The surface this nanobody covers is mostly helical, with hydrophobic side chains lying among acidic and polar ones. It belongs to an Hpt domain-containing protein from Oceanobacter. No affinity measurements support what follows: structures and outcomes alike are computed.

Target sequence: MSSPVHFDADSLKLLKDVMEEEFDELIGLFVADSEERLPVMKAALQQQLAGELMSQAHSFKGASGNVCAVTLSEYNRQLEDHLRSASETSQYDWPLLTRLLDEVETEYLAVRRVIDDGL

Starting nanobody: DVQLVESGGGLVQPGGSLRLSCAASGDIDNIIFMGWYRQAPGKQRELVATIFMFNRIKYADSVKGRFTISRDNAKNTVYLQMNSLRPEDTAVYYCNAVIISSGGIPQKYWGQGTLVTVSS

Predicted complex (target, then binder):
Amino acid sequence: MSSPVHFDADSLKLLKDVMEEEFDELIGLFVADSEERLPVMKAALQQQLAGELMSQAHSFKGASGNVCAVTLSEYNRQLEDHLRSASETSQYDWPLLTRLLDEVETEYLAVRRVIDDGL
Amino acid sequence: DVQLVESGGGLVQPGGSLRLSCAASGDIDNIIFMGWYRQAPGKQRELVATIFMFNRIKYADSVKGRFTISRDNAKNTVYLQMNSLRPEDTAVYYCNAVIISSGGIPQKYWGQGTLVTVSS
């Protein structure tokens, strides 16, 4: 299977052009936020705090989208949507939610590698 | 489309205070940052203060401790409280933002500017 697209290249180029010298700061803020957020998400999953996990996924989806990290944003959307659907029936599939959060973390690490290699 | 409208400029004596507002309106999906730049006659436009996503704030060294930036997210509005004003703060103050509109396209916007004059 081909590697997933981590960043939308065209959107990222446009973002870099409009941000100018603030681009590096924006990316640094995203990295710092992501690395503060992931442990909170893992703790929420472990404690079965579904509302907290959903809120975090919603925020991570938005933050990822703002930096054109399209696969990371999509994985957070999937996590958020499953949590929203489960909340309607109060029937949570915790093994599935664990796999979805693992996908989010794995994708974040891939995104982080691309950032480290240079955007 | 998106518009940025500044207000709050004026003439004030040294040591005085002013509060600037910048309201963003129009097709706004997300705001990456909003803030203030200023340009004095004959000088380059310089950063004053910005609020980035995640409520991270950046100030120019020349205004730290005197100026405070804040945001009302419900109104897409940022404020700049300017205290202990000095003659060197005299400039046209421009609101600046990077905003993502519908369709996911980031664009940079500038307001028309508001004049702040600090003079005896």

The target's L14, L15, V18, M19, L26, L29, F30 and A63 supply the nonpolar surface, while E20, E22, E25, D33 and N66 offer charges and hydrogen-bonding groups. Numbering is sequential along each chain, rather than by an antibody scheme. Every mutation is in the binder, and each variant is built on and compared with the current lead, initially the starting nanobody.

Problem: What does I32W, in CDR1, do to predicted affinity?

Solution: It is much lower. The isoleucine nestles against target M19, L26 and N66, whereas the tryptophan variant cannot be placed reliably on the target. The indole ring is probably too large for this space.

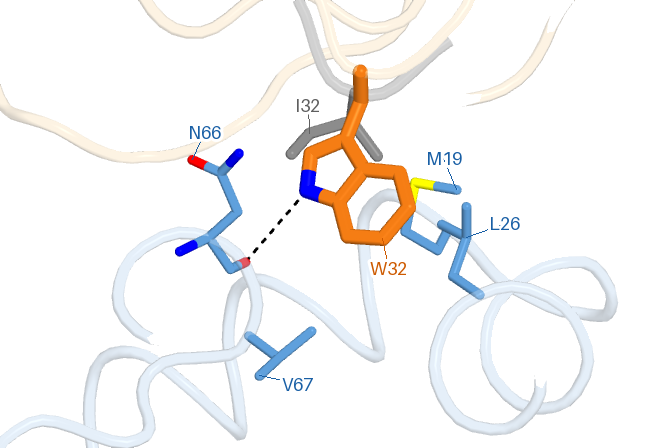
I32W beside target M19, L26, N66 and V67, with the old side chain gray, the new one orange and target residues blue. Only one of the repeated predictions is pictured each time, with dashes for its possible hydrogen bonds; only those that persist from model to model count as bonds in the text.

Problem: How does I100S, in CDR3, compare with the current lead?

Solution: Predicted affinity is lower. Isoleucine rests against target N66, but serine keeps no consistent contact, probably because it is too short. Nearby, target L14 exchanges binder P106 for I105 as its partner.

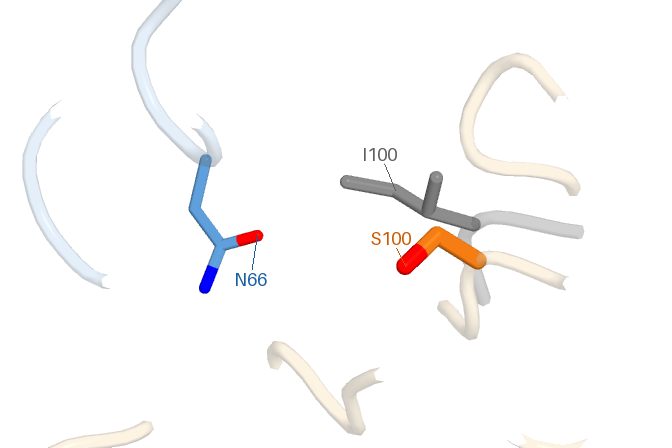
I100S with target N66.

Problem: What follows from F54P in CDR2?

Solution: The variant has lower predicted affinity. The phenyl ring spans target L29, F30, D33 and A63, and proline holds none of them. Binder N30 and M53 also lose packing against target N66, although V98 gains target V18. Proline both removes a broad nonpolar face and constrains the backbone, and either could contribute.

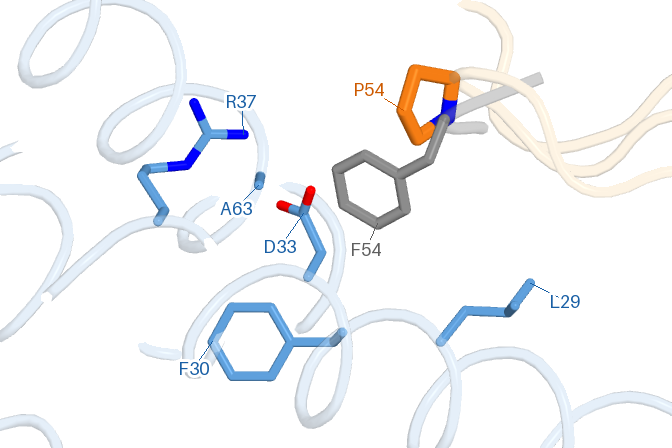
F54P with target L29, F30, D33, R37 and A63.

Problem: Where does N30L, in CDR1, leave predicted affinity?

Solution: Lower than in the current lead. Leucine still touches target N66 but cannot make the asparagine's hydrogen bond to it. Binder I32 and I100 also lose N66, and M53 loses target A63, while V98 gains target V18. The leucine may be unsettling its neighbors' fit.

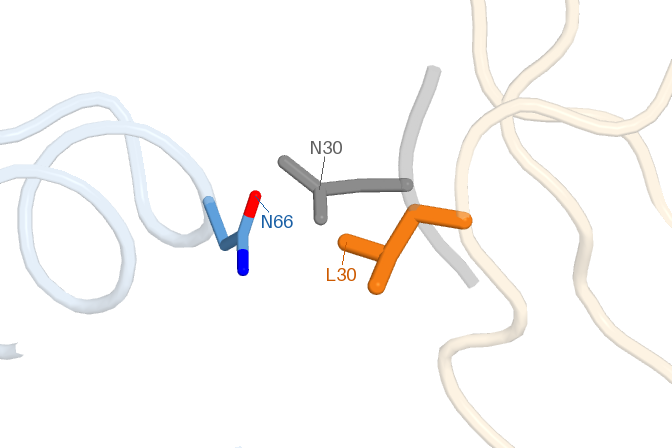
N30L with target N66.

Problem: What happens when I32S in CDR1 is combined with R56P in CDR2?

Solution: Predicted affinity is far lower. In the current lead, I32 meets target M19, L26 and N66, and R56 lies along target L29. The variant has no dependable bound arrangement. Lost nonpolar surface or a constrained CDR2 backbone could be responsible, and this variant cannot separate them.

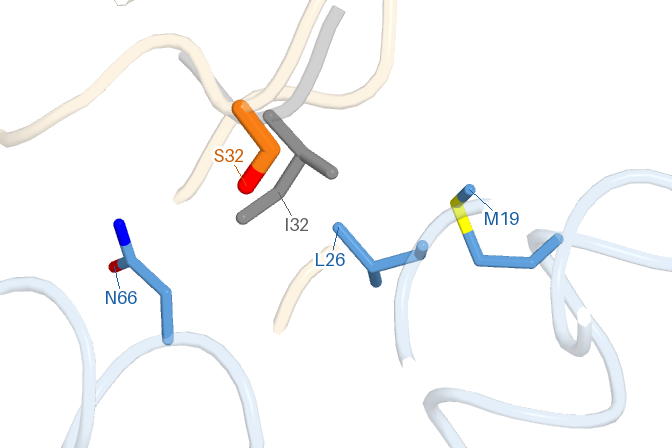
I32S with target M19, L26 and N66, the variant overlaid on the earlier design's pose.

Problem: How does M53F, in CDR2, fare?

Solution: Predicted affinity is about the same. Phenylalanine keeps the methionine's contacts with target A63 and N66 but gives up L26. Binder F52 loses target E22, and K108 loses its hydrogen bond to the backbone of target V18, while V98 gains contact with V18. The ring seems tolerated without adding anything, so methionine stays.

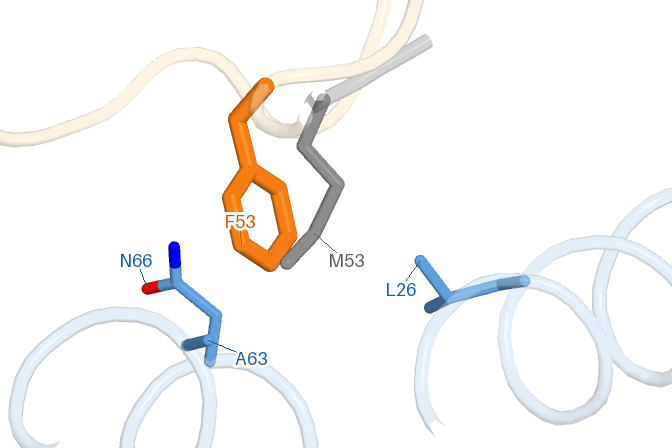
M53F with target L26, A63 and N66.

Problem: What is the joint effect of V98F and P106N in CDR3?

Solution: Much lower predicted affinity results. Valine sits against target M19 and proline against L14, L15 and V18, but with both replaced the binder finds no convincing position. The phenylalanine may crowd the interface, or the polar asparagine may suit this hydrophobic patch poorly. Neither can be blamed individually.

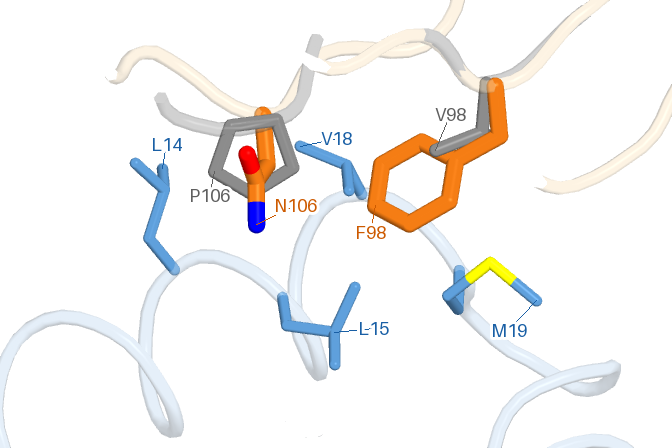
P106N and V98F with target L14, L15, V18 and M19, the variant overlaid on the earlier design's pose.

Problem: What does N30G do in CDR1?

Solution: Predicted affinity is higher, and this variant becomes the current lead. The asparagine's hydrogen bond and packing with target N66 give way to a glancing contact, so the contacts do not explain the gain. Glycine may relieve crowding or let the loop settle more comfortably. Since both leucine and glycine remove the hydrogen bond, its loss alone is unlikely to explain the N30L result.

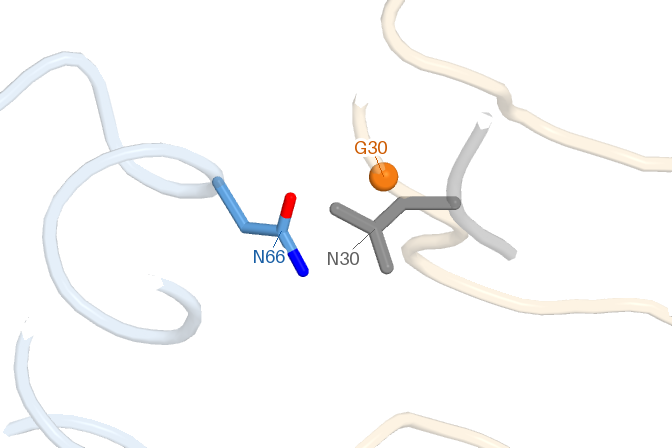
N30G with target N66.

Problem: How does predicted affinity respond to Q107F in CDR3?

Solution: It is essentially unchanged. Glutamine only grazes target V18, and so does phenylalanine. Extra hydrophobic surface presumably offers little where it is not buried against the target. Glutamine is retained.

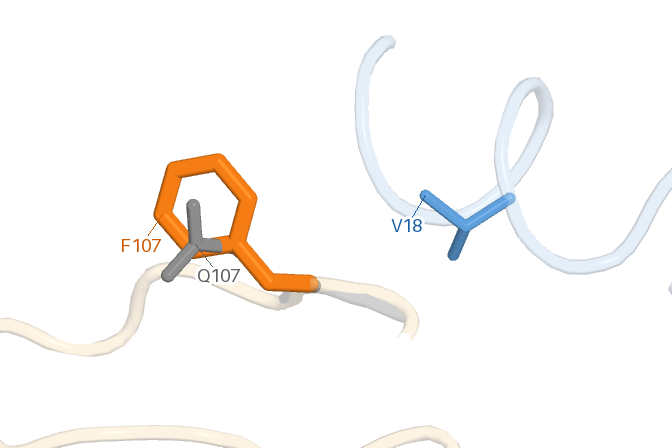
Q107F with target V18.

Problem: What comes of I32E in CDR1?

Solution: Predicted affinity is far lower. Glutamate touches target N66 and hydrogen-bonds to it, but abandons the isoleucine's contacts with M19 and L26. Binder F33 picks up L26, while F54 loses target F30. The new bond probably cannot repay lost hydrophobic packing and the cost of placing a charge in nonpolar surroundings.

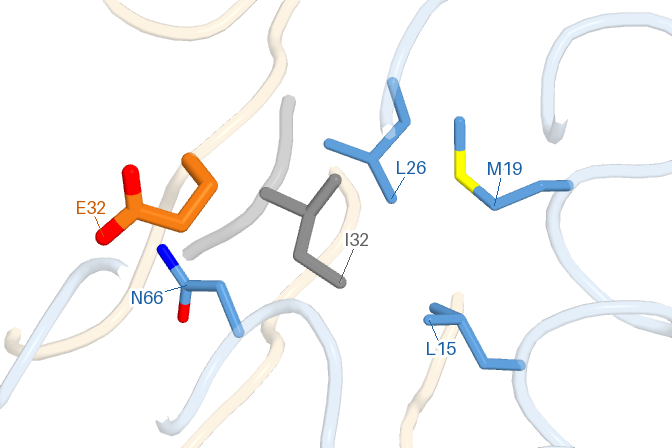
I32E with target L15, M19, L26 and N66.

Problem: How do F52L in CDR2 and I100M in CDR3 perform together?

Solution: They give higher predicted affinity, and both pass into the current lead. Before the change, F52 rests against target E22; leucine instead meets E25, L26 and L29. Methionine preserves the isoleucine's contact with target N66. Closer packing against the target's leucines is a plausible reason for the gain, but neither mutation is tested alone.

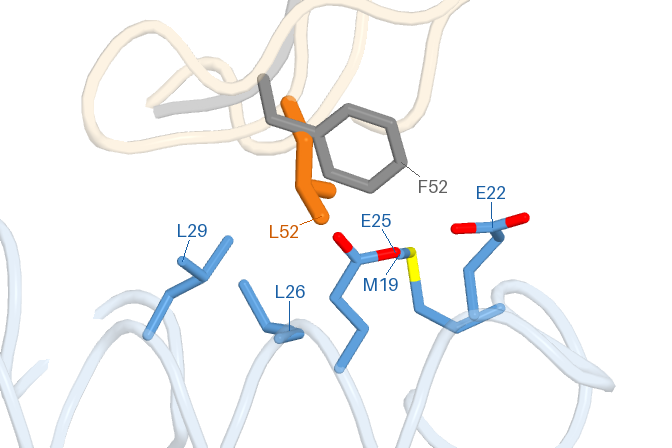
F52L with target M19, E22, E25, L26 and L29.

Problem: What does L52W do at that same CDR2 position?

Solution: Predicted affinity stays roughly level. Tryptophan keeps target E25, L26 and L29 and adds M19 and E22, and binder I31 gains a backbone hydrogen bond to target N66. However, K108 loses both its packing and its hydrogen bond with target V18. The gains and losses may cancel, and leucine remains.

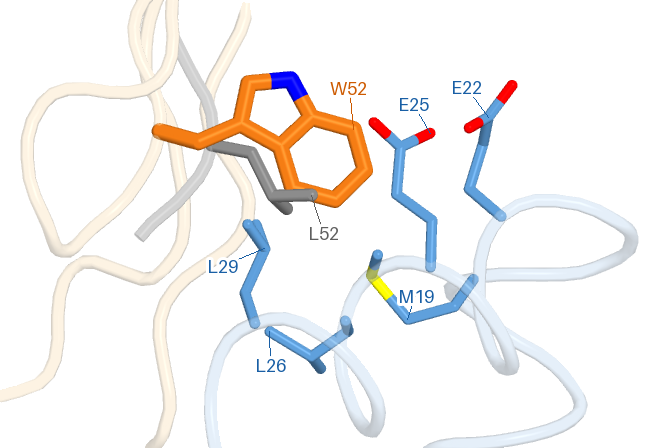
L52W with target M19, E22, E25, L26 and L29.

Problem: What is the effect of K108R in CDR3?

Solution: There is little change in predicted affinity. Arginine keeps the hydrogen bond to the backbone of target V18 but loses the lysine's packing against V18 and its salt bridge with target E20. Those contacts appear to contribute little, perhaps because water competes for an exposed charge pair. Lysine is kept.

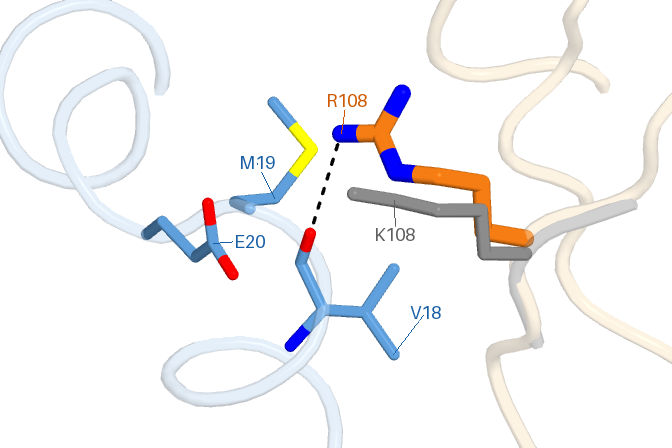
K108R with target V18, M19 and E20.

Problem: How does V98E, in CDR3, compare?

Solution: Its predicted affinity is much lower. In the current lead, valine contacts target V18 and M19; glutamate retains only V18. Binder L52 also loses target L26, and K108 loses its hydrogen bond to V18. A carboxylate likely fits badly against this nonpolar patch, particularly with target glutamates nearby.

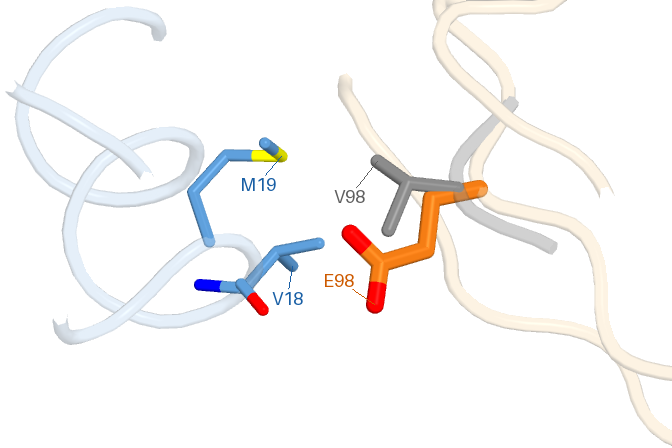
V98E with target V18 and M19.

Problem: What does I32S do on its own in CDR1?

Solution: Predicted affinity is again far lower. Serine touches target L26 and hydrogen-bonds to the backbone of target N66, but loses the isoleucine's packing against M19 and N66. In this lead, the mutation is damaging without R56P. Together with tryptophan and glutamate, it suggests that the site needs a hydrophobic side chain of moderate size.

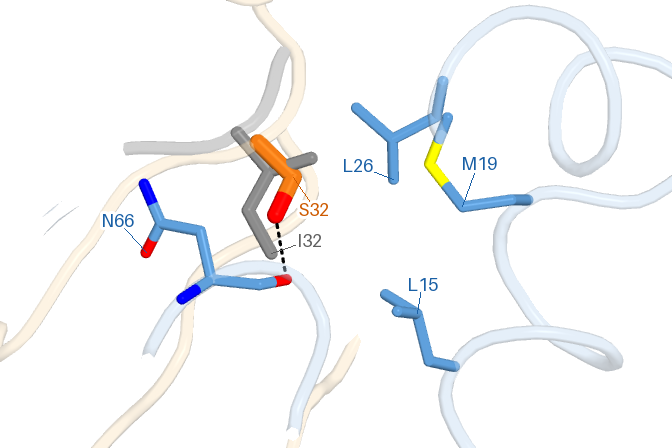
I32S with target L15, M19, L26 and N66.

Problem: What happens with F54S in CDR2?

Solution: The variant is far lower in predicted affinity. Without the ring that covers target L29, F30, D33 and A63, no reliable complex emerges. Serine lacks proline's backbone constraint, so the missing aromatic bulk is the likeliest cause common to both mutations.

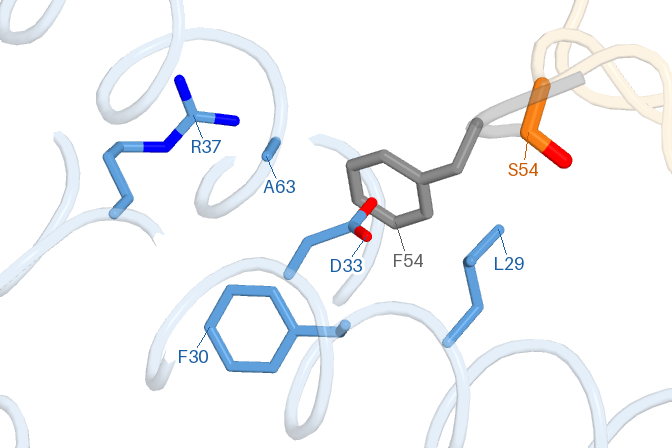
F54S with target L29, F30, D33, R37 and A63.

Problem: What does F33K, in CDR1, do to predicted affinity?

Solution: It is higher, and the variant becomes the current lead. By this stage the phenylalanine only brushes target M19, whereas lysine lies against target E22 and forms a salt bridge with it. Binder V98 and K108 lose their contacts with target V18, but trading an underused ring for a complementary charge apparently outweighs that.

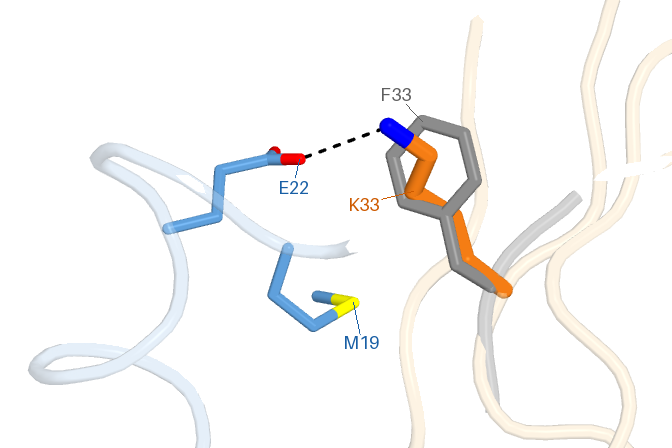
F33K with target M19 and E22.

The best design overall carries N30G, F33K, F52L and I100M. Its predicted affinity is much higher than the starting nanobody's, and its interface is modelled with confidence.

Final nanobody: DVQLVESGGGLVQPGGSLRLSCAASGDIDGIIKMGWYRQAPGKQRELVATILMFNRIKYADSVKGRFTISRDNAKNTVYLQMNSLRPEDTAVYYCNAVIMSSGGIPQKYWGQGTLVTVSS

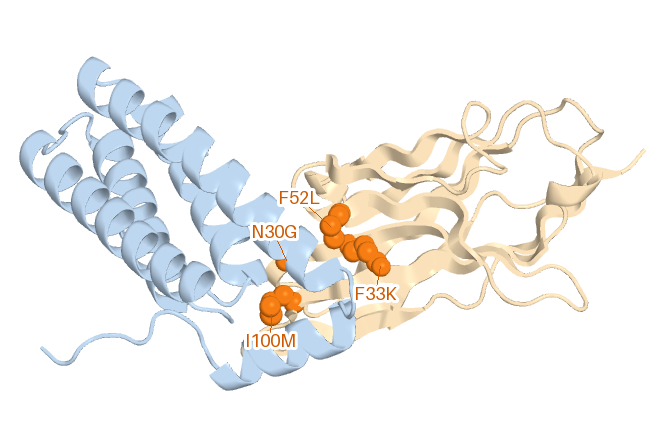
The whole final complex, with the target pale blue, the binder pale orange and side chains that differ from the start shown as orange spheres.

The predictions favor a well-fitted hydrophobic center. The clearest needs are at binder position 32, where a medium-sized nonpolar side chain like isoleucine meets target M19, L26 and N66, and at position 54, where phenylalanine covers target L29, F30, D33 and A63. Binder V98 supplies a small nonpolar partner for target M19. P106 lies against target L14 and L15, though its contribution is never isolated. There is more latitude at binder positions 52 (leucine or tryptophan) and 53 (methionine or phenylalanine). At position 100, isoleucine and methionine both reach target N66, while serine falls short.

Around that center, the predictions favor glycine at binder position 30 and positive charge facing the target's glutamates. Binder K33 pairs with target E22, R56 with E25 and K58 with both, although only K33 has a single mutation supporting its benefit. The mutations tried at binder positions 107 and 108 make little difference.

The changes to avoid are acidic side chains at binder positions 32 and 98, tryptophan or serine at 32, loss of the ring at 54, and leucine at 30. On this surface, the predictions favor keeping the hydrophobic fit over exchanging it for a new hydrogen bond.